Q: What surface does this nanobody cover on its target, the thiamine biosynthesis protein ThiS from Thermodesulfobacteriota?

Target: MRITVNGQPETTTARTIDQLIFGKGLIPERLVVEHNRVVVPQAQWPDSQLQEDDVLELLSFVGGG

Starting nanobody: EVQLVESGGRLVRTGGSLRLSCAASGDTKRIHMSGWFRQAPGKEREVVAEINRLFDTPWHADFVKGRFTISRDNAKNTVYLQMNSLKPEDTAVYYCAAAALRSEHNKVDHWGQGTQVTVSS

In silico complex, binder last:
């Protein structure tokens, strides 16, 4: 499945936002996620299905790592 | 434009407590993450705590867990850092930070000027 994350195309086997975040080794509490321009709370990530050509923005501090 | 102003830094004794405040002004509707960072003399800036502005989900660095608590007040556009059980090694300039989405792919970190915290033995 091809998606775009922070403006960069990538291929993923994840089916949900939760699987995508876990697969990237990211700390959920340190992120805000937009899925197709809608902010999605962490509690909804397991039920948020990914589709071909979905656009995600993962917001975190740039300078703070 | 977003502006961040820290306050509350001062001299305290070891074991003391202090609450820092960070008031945000300007175009604050796009701020999704807020945080506290610190920089001690001769050291690199390090993250202390972060909070998700939309859901109030906190995260704390391991070296401050159990001692520091980040929180915020949406009505005042203010983020707090409650610091308890202070140690001399907590002496640093503390910076408030915010992450804002300016465009679909651009993320902008905003920083305050800093507030000095000094912990005496």
């Amino acid at each position: 499945m091809r998606i775009t994350v922070n403006g960069q195309p990538e291929t993923t086997t994840a089916r949900t936002i939760d699987q995508l975040i876990f697969g990237k080794g990211l700390i959920p509490e340190r992120l805000v996620v937009e899925h197709n321009r809608v902010v999605v709370p962490q509690a909804q990530w397991p039920d948020s299905q990914l589709q071909e050509d979905d656009v995600l923005e993962l917001l975190s501090f740039v300078g703070g790592g | 434009e977003v502006q961040l102003v820290e306050s509350g830094g001062r001299l305290v004794r070891t074991g003391g407590s202090l609450r820092l405040s960070c008031a945000a002004s300007g175009d604050t509707k796009r701020i999704h993450m807020s945080g506290w960072f610190r920089q001690a003399p001769g050291k690199e800036r390090e993250v202390v705590a972060e909070i998700n502005r939309l859901f109030d989900t906190p995260w704390h660095a391991d070296f401050v867990k159990g001692r520091f608590t980040i929180s915020r007040d949406n009505a005042k556009n203010t983020v707090y850092l409650q610091m308890n059980s202070l140690k001399p090694e907590d002496t640093a300039v503390y910076y408030c930070a915010a992450a804002a989405l300016r465009s679909e792919h651009n993320k902008v970190d905003h920083w305050g000027q800093g507030t000095q915290v000094t912990v005496s033995s």

A: It covers a hydrophobic patch formed by the target's strand residues V32 and L59 and loop residue F61, bordered by charged E29, R30, R37 and E57. Numbering is sequential along each chain, with no antibody scheme. Every structure and shift in binding here comes from computation, not measurement.

Q: Tighter or looser binding after H32R+M33I in the nanobody?

A: Looser, by prediction. In CDR1, H32 rests against target V32 and L59, and M33 against target R30, V32 and F61. With a long cation and a branched side chain in their places, the mutant has no reliable pose, and the two effects cannot be separated. The starting sequence remains the template, the design on which mutations are made.

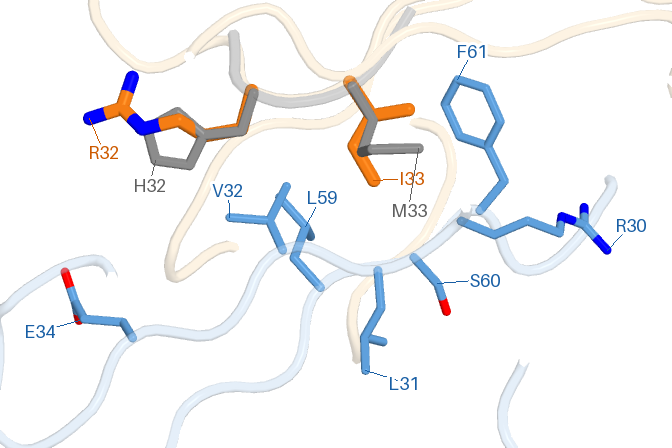
H32R+M33I near target V32, L59 and F61, with old side chains gray, new ones orange and target residues blue. In every panel, a dashed line is a polar contact in that particular model; the discussion ignores those that don't recur across predictions.

Q: Would D109V be considered an affinity-maturing change?

A: Yes, it matures predicted affinity. In CDR3, D109 lies against target F61 and V62 and hydrogen-bonds to the backbone of V62 and G63. Valine keeps only the F61 contact, but a nonpolar group probably suits that ring better than a carboxylate does. CDR2 also adjusts: N52 reaches target V32, L54 replaces F55 against target P41, and D56 bonds to the backbone of target Q42. This mutant becomes the template.

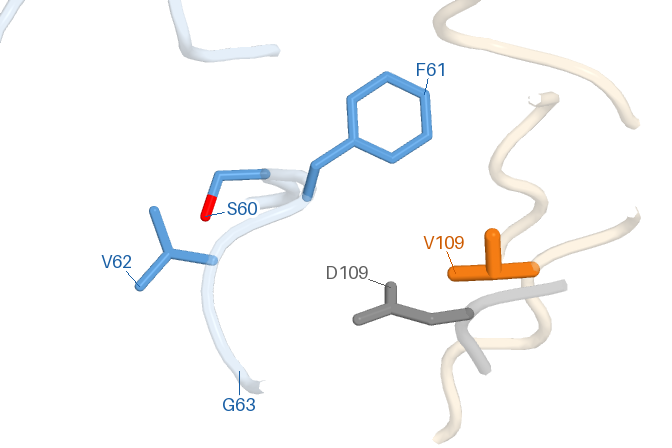
D109V beside target F61, V62 and G63.

Q: Is M33I alone expected to keep, gain or lose binding?

A: Likely to keep it. Isoleucine trades target R30 for V32 while retaining L31 and F61, and binder H32 gains a hydrogen bond to target E34. One medium-sized hydrophobic residue seems to stand in for another. The template keeps M33.

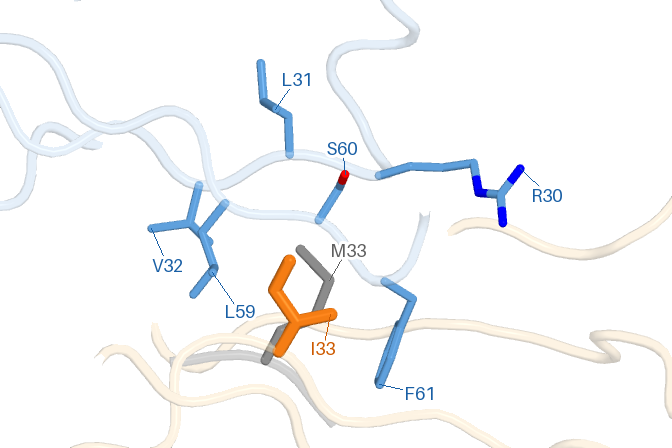
M33I among target R30, L31, V32 and F61.

Q: Would D56I+K107F help or hurt the interaction?

A: Hurt, in the model. Isoleucine in CDR2 gives up D56's hydrogen bond to target Q42 and only grazes that residue. Phenylalanine in CDR3 touches target L59 and S60 but lacks K107's bond to the S60 backbone. The lost polar contacts may outweigh a salt bridge gained between binder E104 and target R37. Neither mutation is kept.

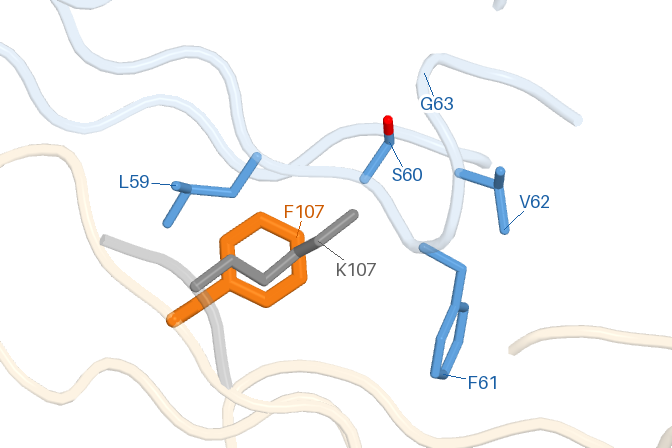
K107F beside target L59 and S60.

Q: Estimate whether K107L improves, impairs or maintains binding.

A: Likely impairs. Leucine touches target S60 but loses lysine's backbone hydrogen bond there and its contact with target L59. Packing also slips elsewhere, including M33 against target L31 and N52 against target V32. In this template, leucine apparently offers too little in return, so K107 stays.

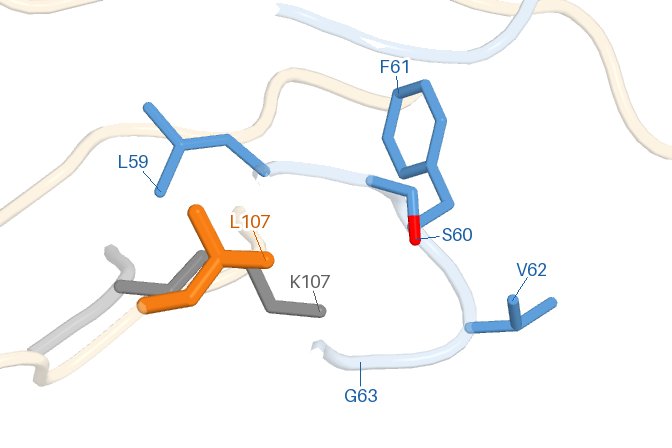
K107L near target L59, S60 and F61.

Q: Tighter or looser after L101Y?

A: Neither, really, as predicted. This CDR3 position leaves target E57 to lie against L59 and hydrogen-bond to the S60 backbone. Tyrosine offers both a ring and a polar group, but the exchange looks even, perhaps because contacts with target P41 and G7 disappear elsewhere. The template is unchanged.

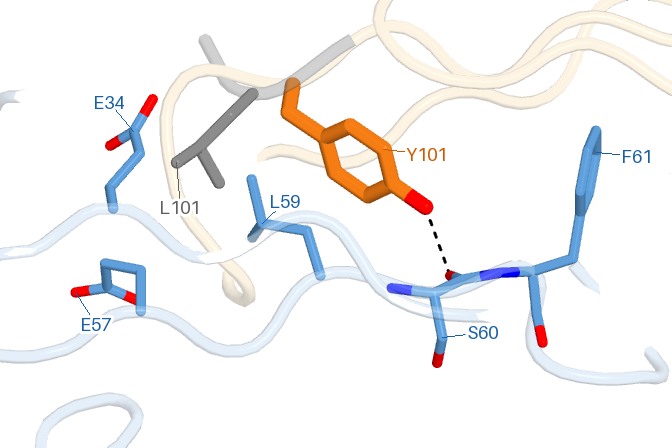
L101Y near target E57, L59 and S60.

Q: Would N52W+W59E mature affinity?

A: No, it sharply erodes predicted affinity. In CDR2, N52 touches target V32, while W59 lies across target E29 and R30. No dependable pose emerges. Tryptophan may crowd position 52, and glutamate removes a broad ring while bringing negative charge near target E29. Either could be responsible, and both are dropped.

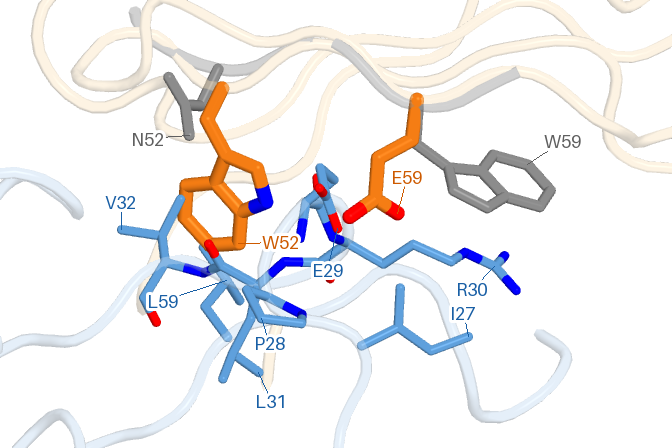
N52W+W59E laid onto the template's pose, near target E29, R30 and V32.

Q: Should W59Q keep, gain or lose binding?

A: Likely to lose a great deal, and the mutant cannot be placed with confidence. Glutamine is neutral, so damage at this position needs no added charge. The likelier cause is losing tryptophan's wide, flat surface against target E29 and R30. W59 stays.

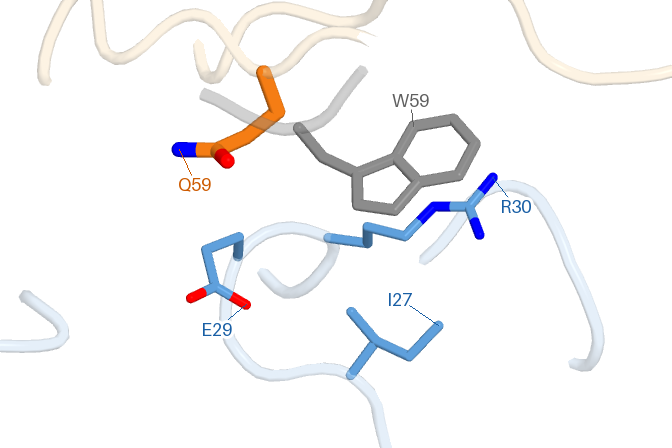
W59Q beside target I27, E29 and R30.

Q: Would D56H+W59D help or hurt?

A: Hurt badly, the prediction says. The pair replaces both the aspartate bonded to target Q42 and the tryptophan covering target E29 and R30, leaving the binding mode uncertain. Given W59Q, losing the ring could be enough, and histidine's share is unknown. The template stands.

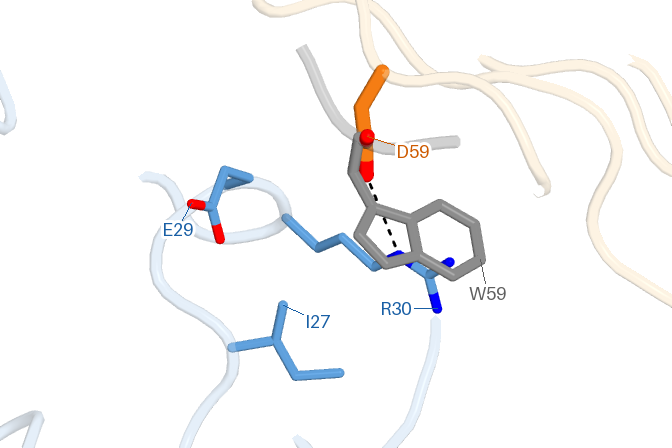
W59D beside target I27, E29 and R30.

Q: Estimate whether S34L+A97W improves, impairs or maintains binding.

A: Likely impairs it severely. S34 in CDR1 just brushes target F61, and A97 in CDR3 sits against the same ring. There is no trustworthy pose to inspect, but enlarging both small residues plausibly fills the space that F61 needs. Neither is adopted.

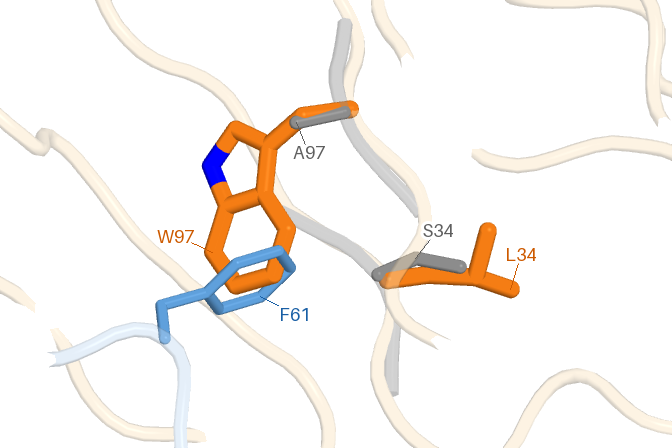
S34L+A97W laid onto the template's pose around target F61.

Q: Tighter or looser after E50W?

A: Far looser, as computed. E50 in CDR2 forms a salt bridge with target R30 and lies against both R30 and F61. Tryptophan removes the charge and adds bulk, and either could explain why no convincing complex results. E50 stays.

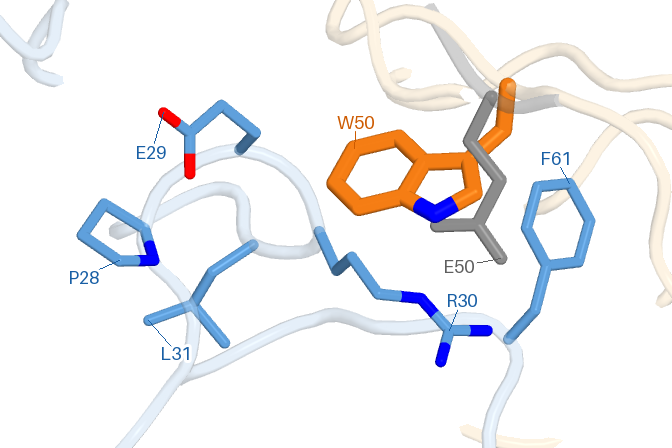
E50W laid onto the template's pose, near target R30 and F61.

Q: Would S34E+A97V count as affinity maturation?

A: No, modelled affinity falls steeply. Position 34 still only skims target F61, and valine touches the ring as alanine does, but contacts with target L31 and V32 are lost elsewhere. A carboxylate in a largely nonpolar setting may be costly, and valine may add crowding. The pair is set aside.

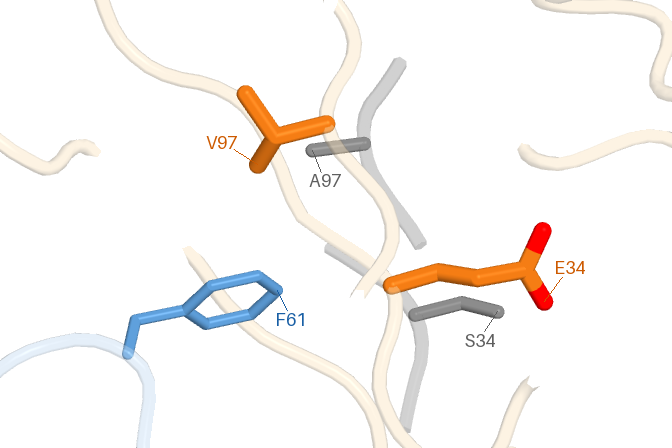
S34E+A97V around target F61.

Q: Is M33I+A99L expected to keep, gain or lose binding?

A: Likely to gain. I33 again swaps target R30 for V32, keeping L31 and F61. In CDR3, A99 touches target L59 and F61, whereas leucine meets S60 and F61, probably filling more space beside the ring. Since M33I alone is about neutral, the gain seems to need A99L, by itself or in partnership. Both enter the template.

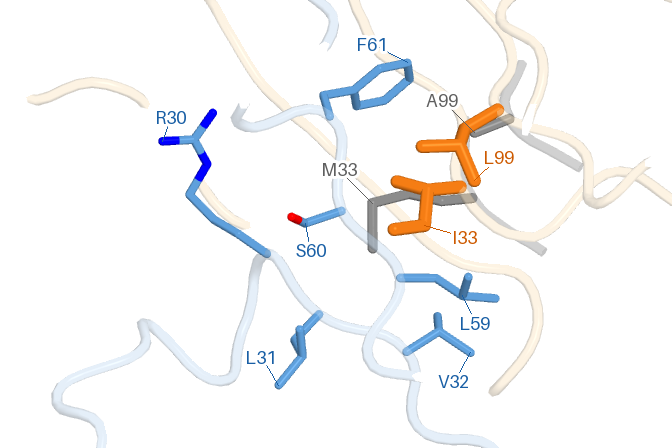
M33I+A99L near target L31, V32, S60 and F61.

Q: Would A97V alone help or hurt?

A: Hurt, by prediction. Valine still meets target F61, but CDR2 shifts: N52 leaves target V32 and D56 loses its hold on target Q42. New contacts with target E34, V39 and P41 apparently fail to compensate. Even modest extra bulk here may change how the nanobody sits, so A97 stays.

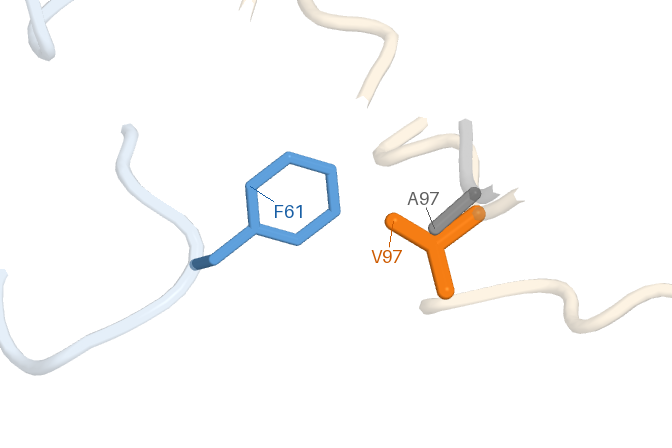
A97V beside target F61.

Q: Estimate whether L101Y+K107L improves, impairs or maintains binding.

A: Likely improves. In this template, L101 scarcely reaches target E34 and L59, while tyrosine lies against both and hydrogen-bonds to E34. L107 exchanges lysine's bond to the target S60 backbone for contact with L59. The gain comes despite H105 losing target G7 and E57, and H32 losing target V32.

Singly, on the earlier template, L101Y is neutral and K107L harmful, so the benefit may depend on their pairing, on I33 and L99, or on both. The pair joins the template.

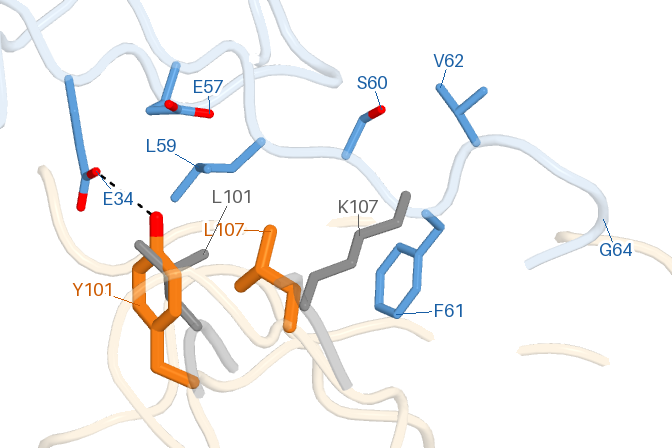
L101Y+K107L near target E34, L59 and S60.

Q: Tighter or looser after W59Y+L99T?

A: Much looser in the model, with no well-defined pose. Tyrosine offers target E29 and R30 a smaller ring than tryptophan. Threonine is shorter and more polar than L99, which now spans target L59, S60 and F61. Both could thin the packing, and neither is carried forward.

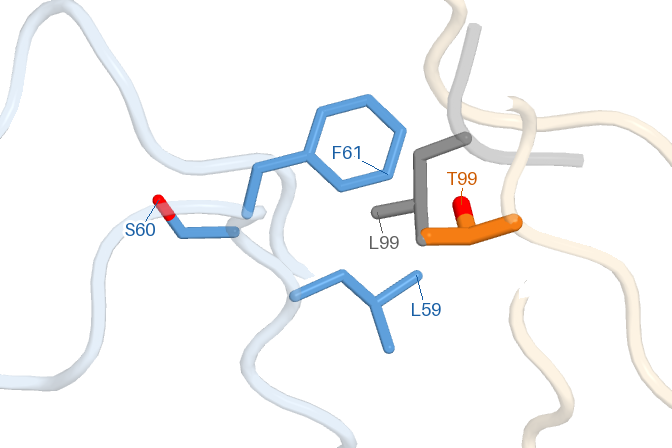
L99T beside target L59, S60 and F61.

Q: Would L54I be an affinity-maturing change?

A: No, it erodes expected affinity. Both isomers touch target V32 and V39, but isoleucine branches closer to the backbone, which may reposition CDR2. N52 loses target V32 and D56 loses target Q42, although F55 gains target V39 and P41. L54 stays.

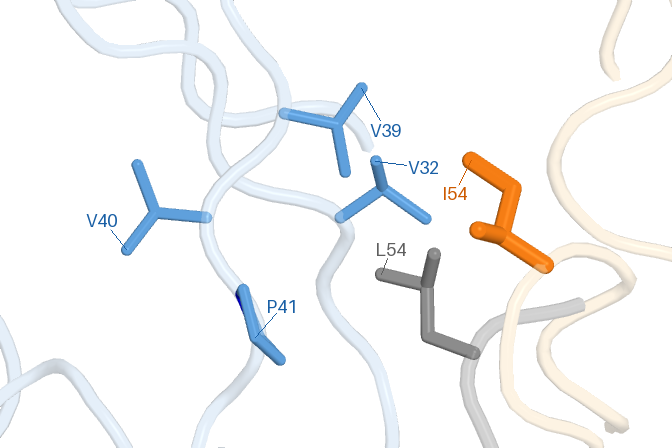
L54I near target V32, V39 and P41.

Q: Should I33Y keep, gain or lose binding?

A: Likely to lose heavily. I33 nestles among target L31, V32 and F61, a site that also accepts methionine. The mutant lacks a credible pose, and tyrosine's rigid ring and hydroxyl may simply not fit. I33 stays.

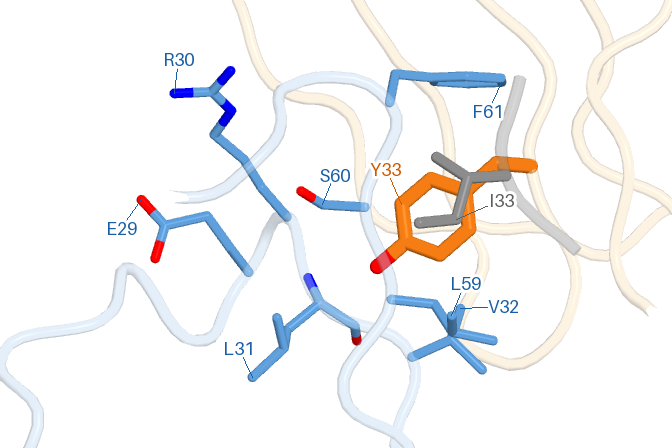
I33Y among target L31, V32 and F61.

Q: Which design is best overall?

A: The one carrying M33I+A99L+L101Y+K107L+D109V. It is predicted to bind far better than the start, with a confidently modelled interface.

Its sequence: EVQLVESGGRLVRTGGSLRLSCAASGDTKRIHISGWFRQAPGKEREVVAEINRLFDTPWHADFVKGRFTISRDNAKNTVYLQMNSLKPEDTAVYYCAALAYRSEHNLVVHWGQGTQVTVSS

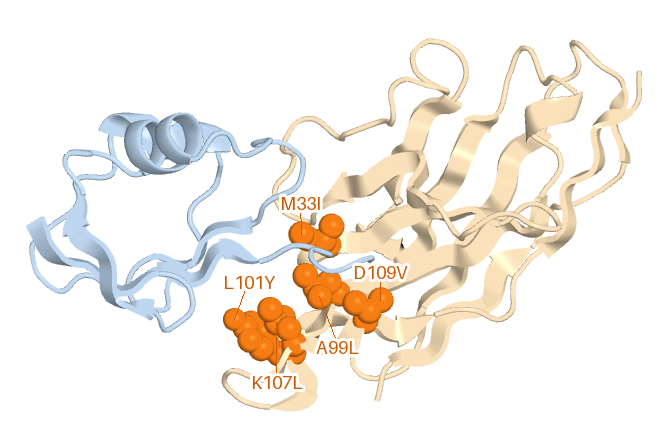
The whole final complex, with the target pale blue, the binder pale orange and side chains that differ from the start as orange spheres.

Q: What does this target want from a binder?

A: The predictions favor nonpolar side chains of the right size around target F61: binder I33, L99 and V109, alongside framework F37 and a small A97. Target L59 takes L99, L107 and Y101, with the tyrosine also bonding to target E34, though Y101 and L107 show a benefit only together in the later template.

At the charged edge, they favor binder E50 paired with target R30, and W59 spread over target E29 and R30. The best design also keeps L54 against target V32 and V39, and D56 bonded to target Q42.

They disfavor replacing W59, putting tryptophan at binder position 50 or tyrosine at 33, enlarging A97, and switching L54 to isoleucine. Larger residues at binder position 34 are suspect too, although they appear only alongside mutations at 97.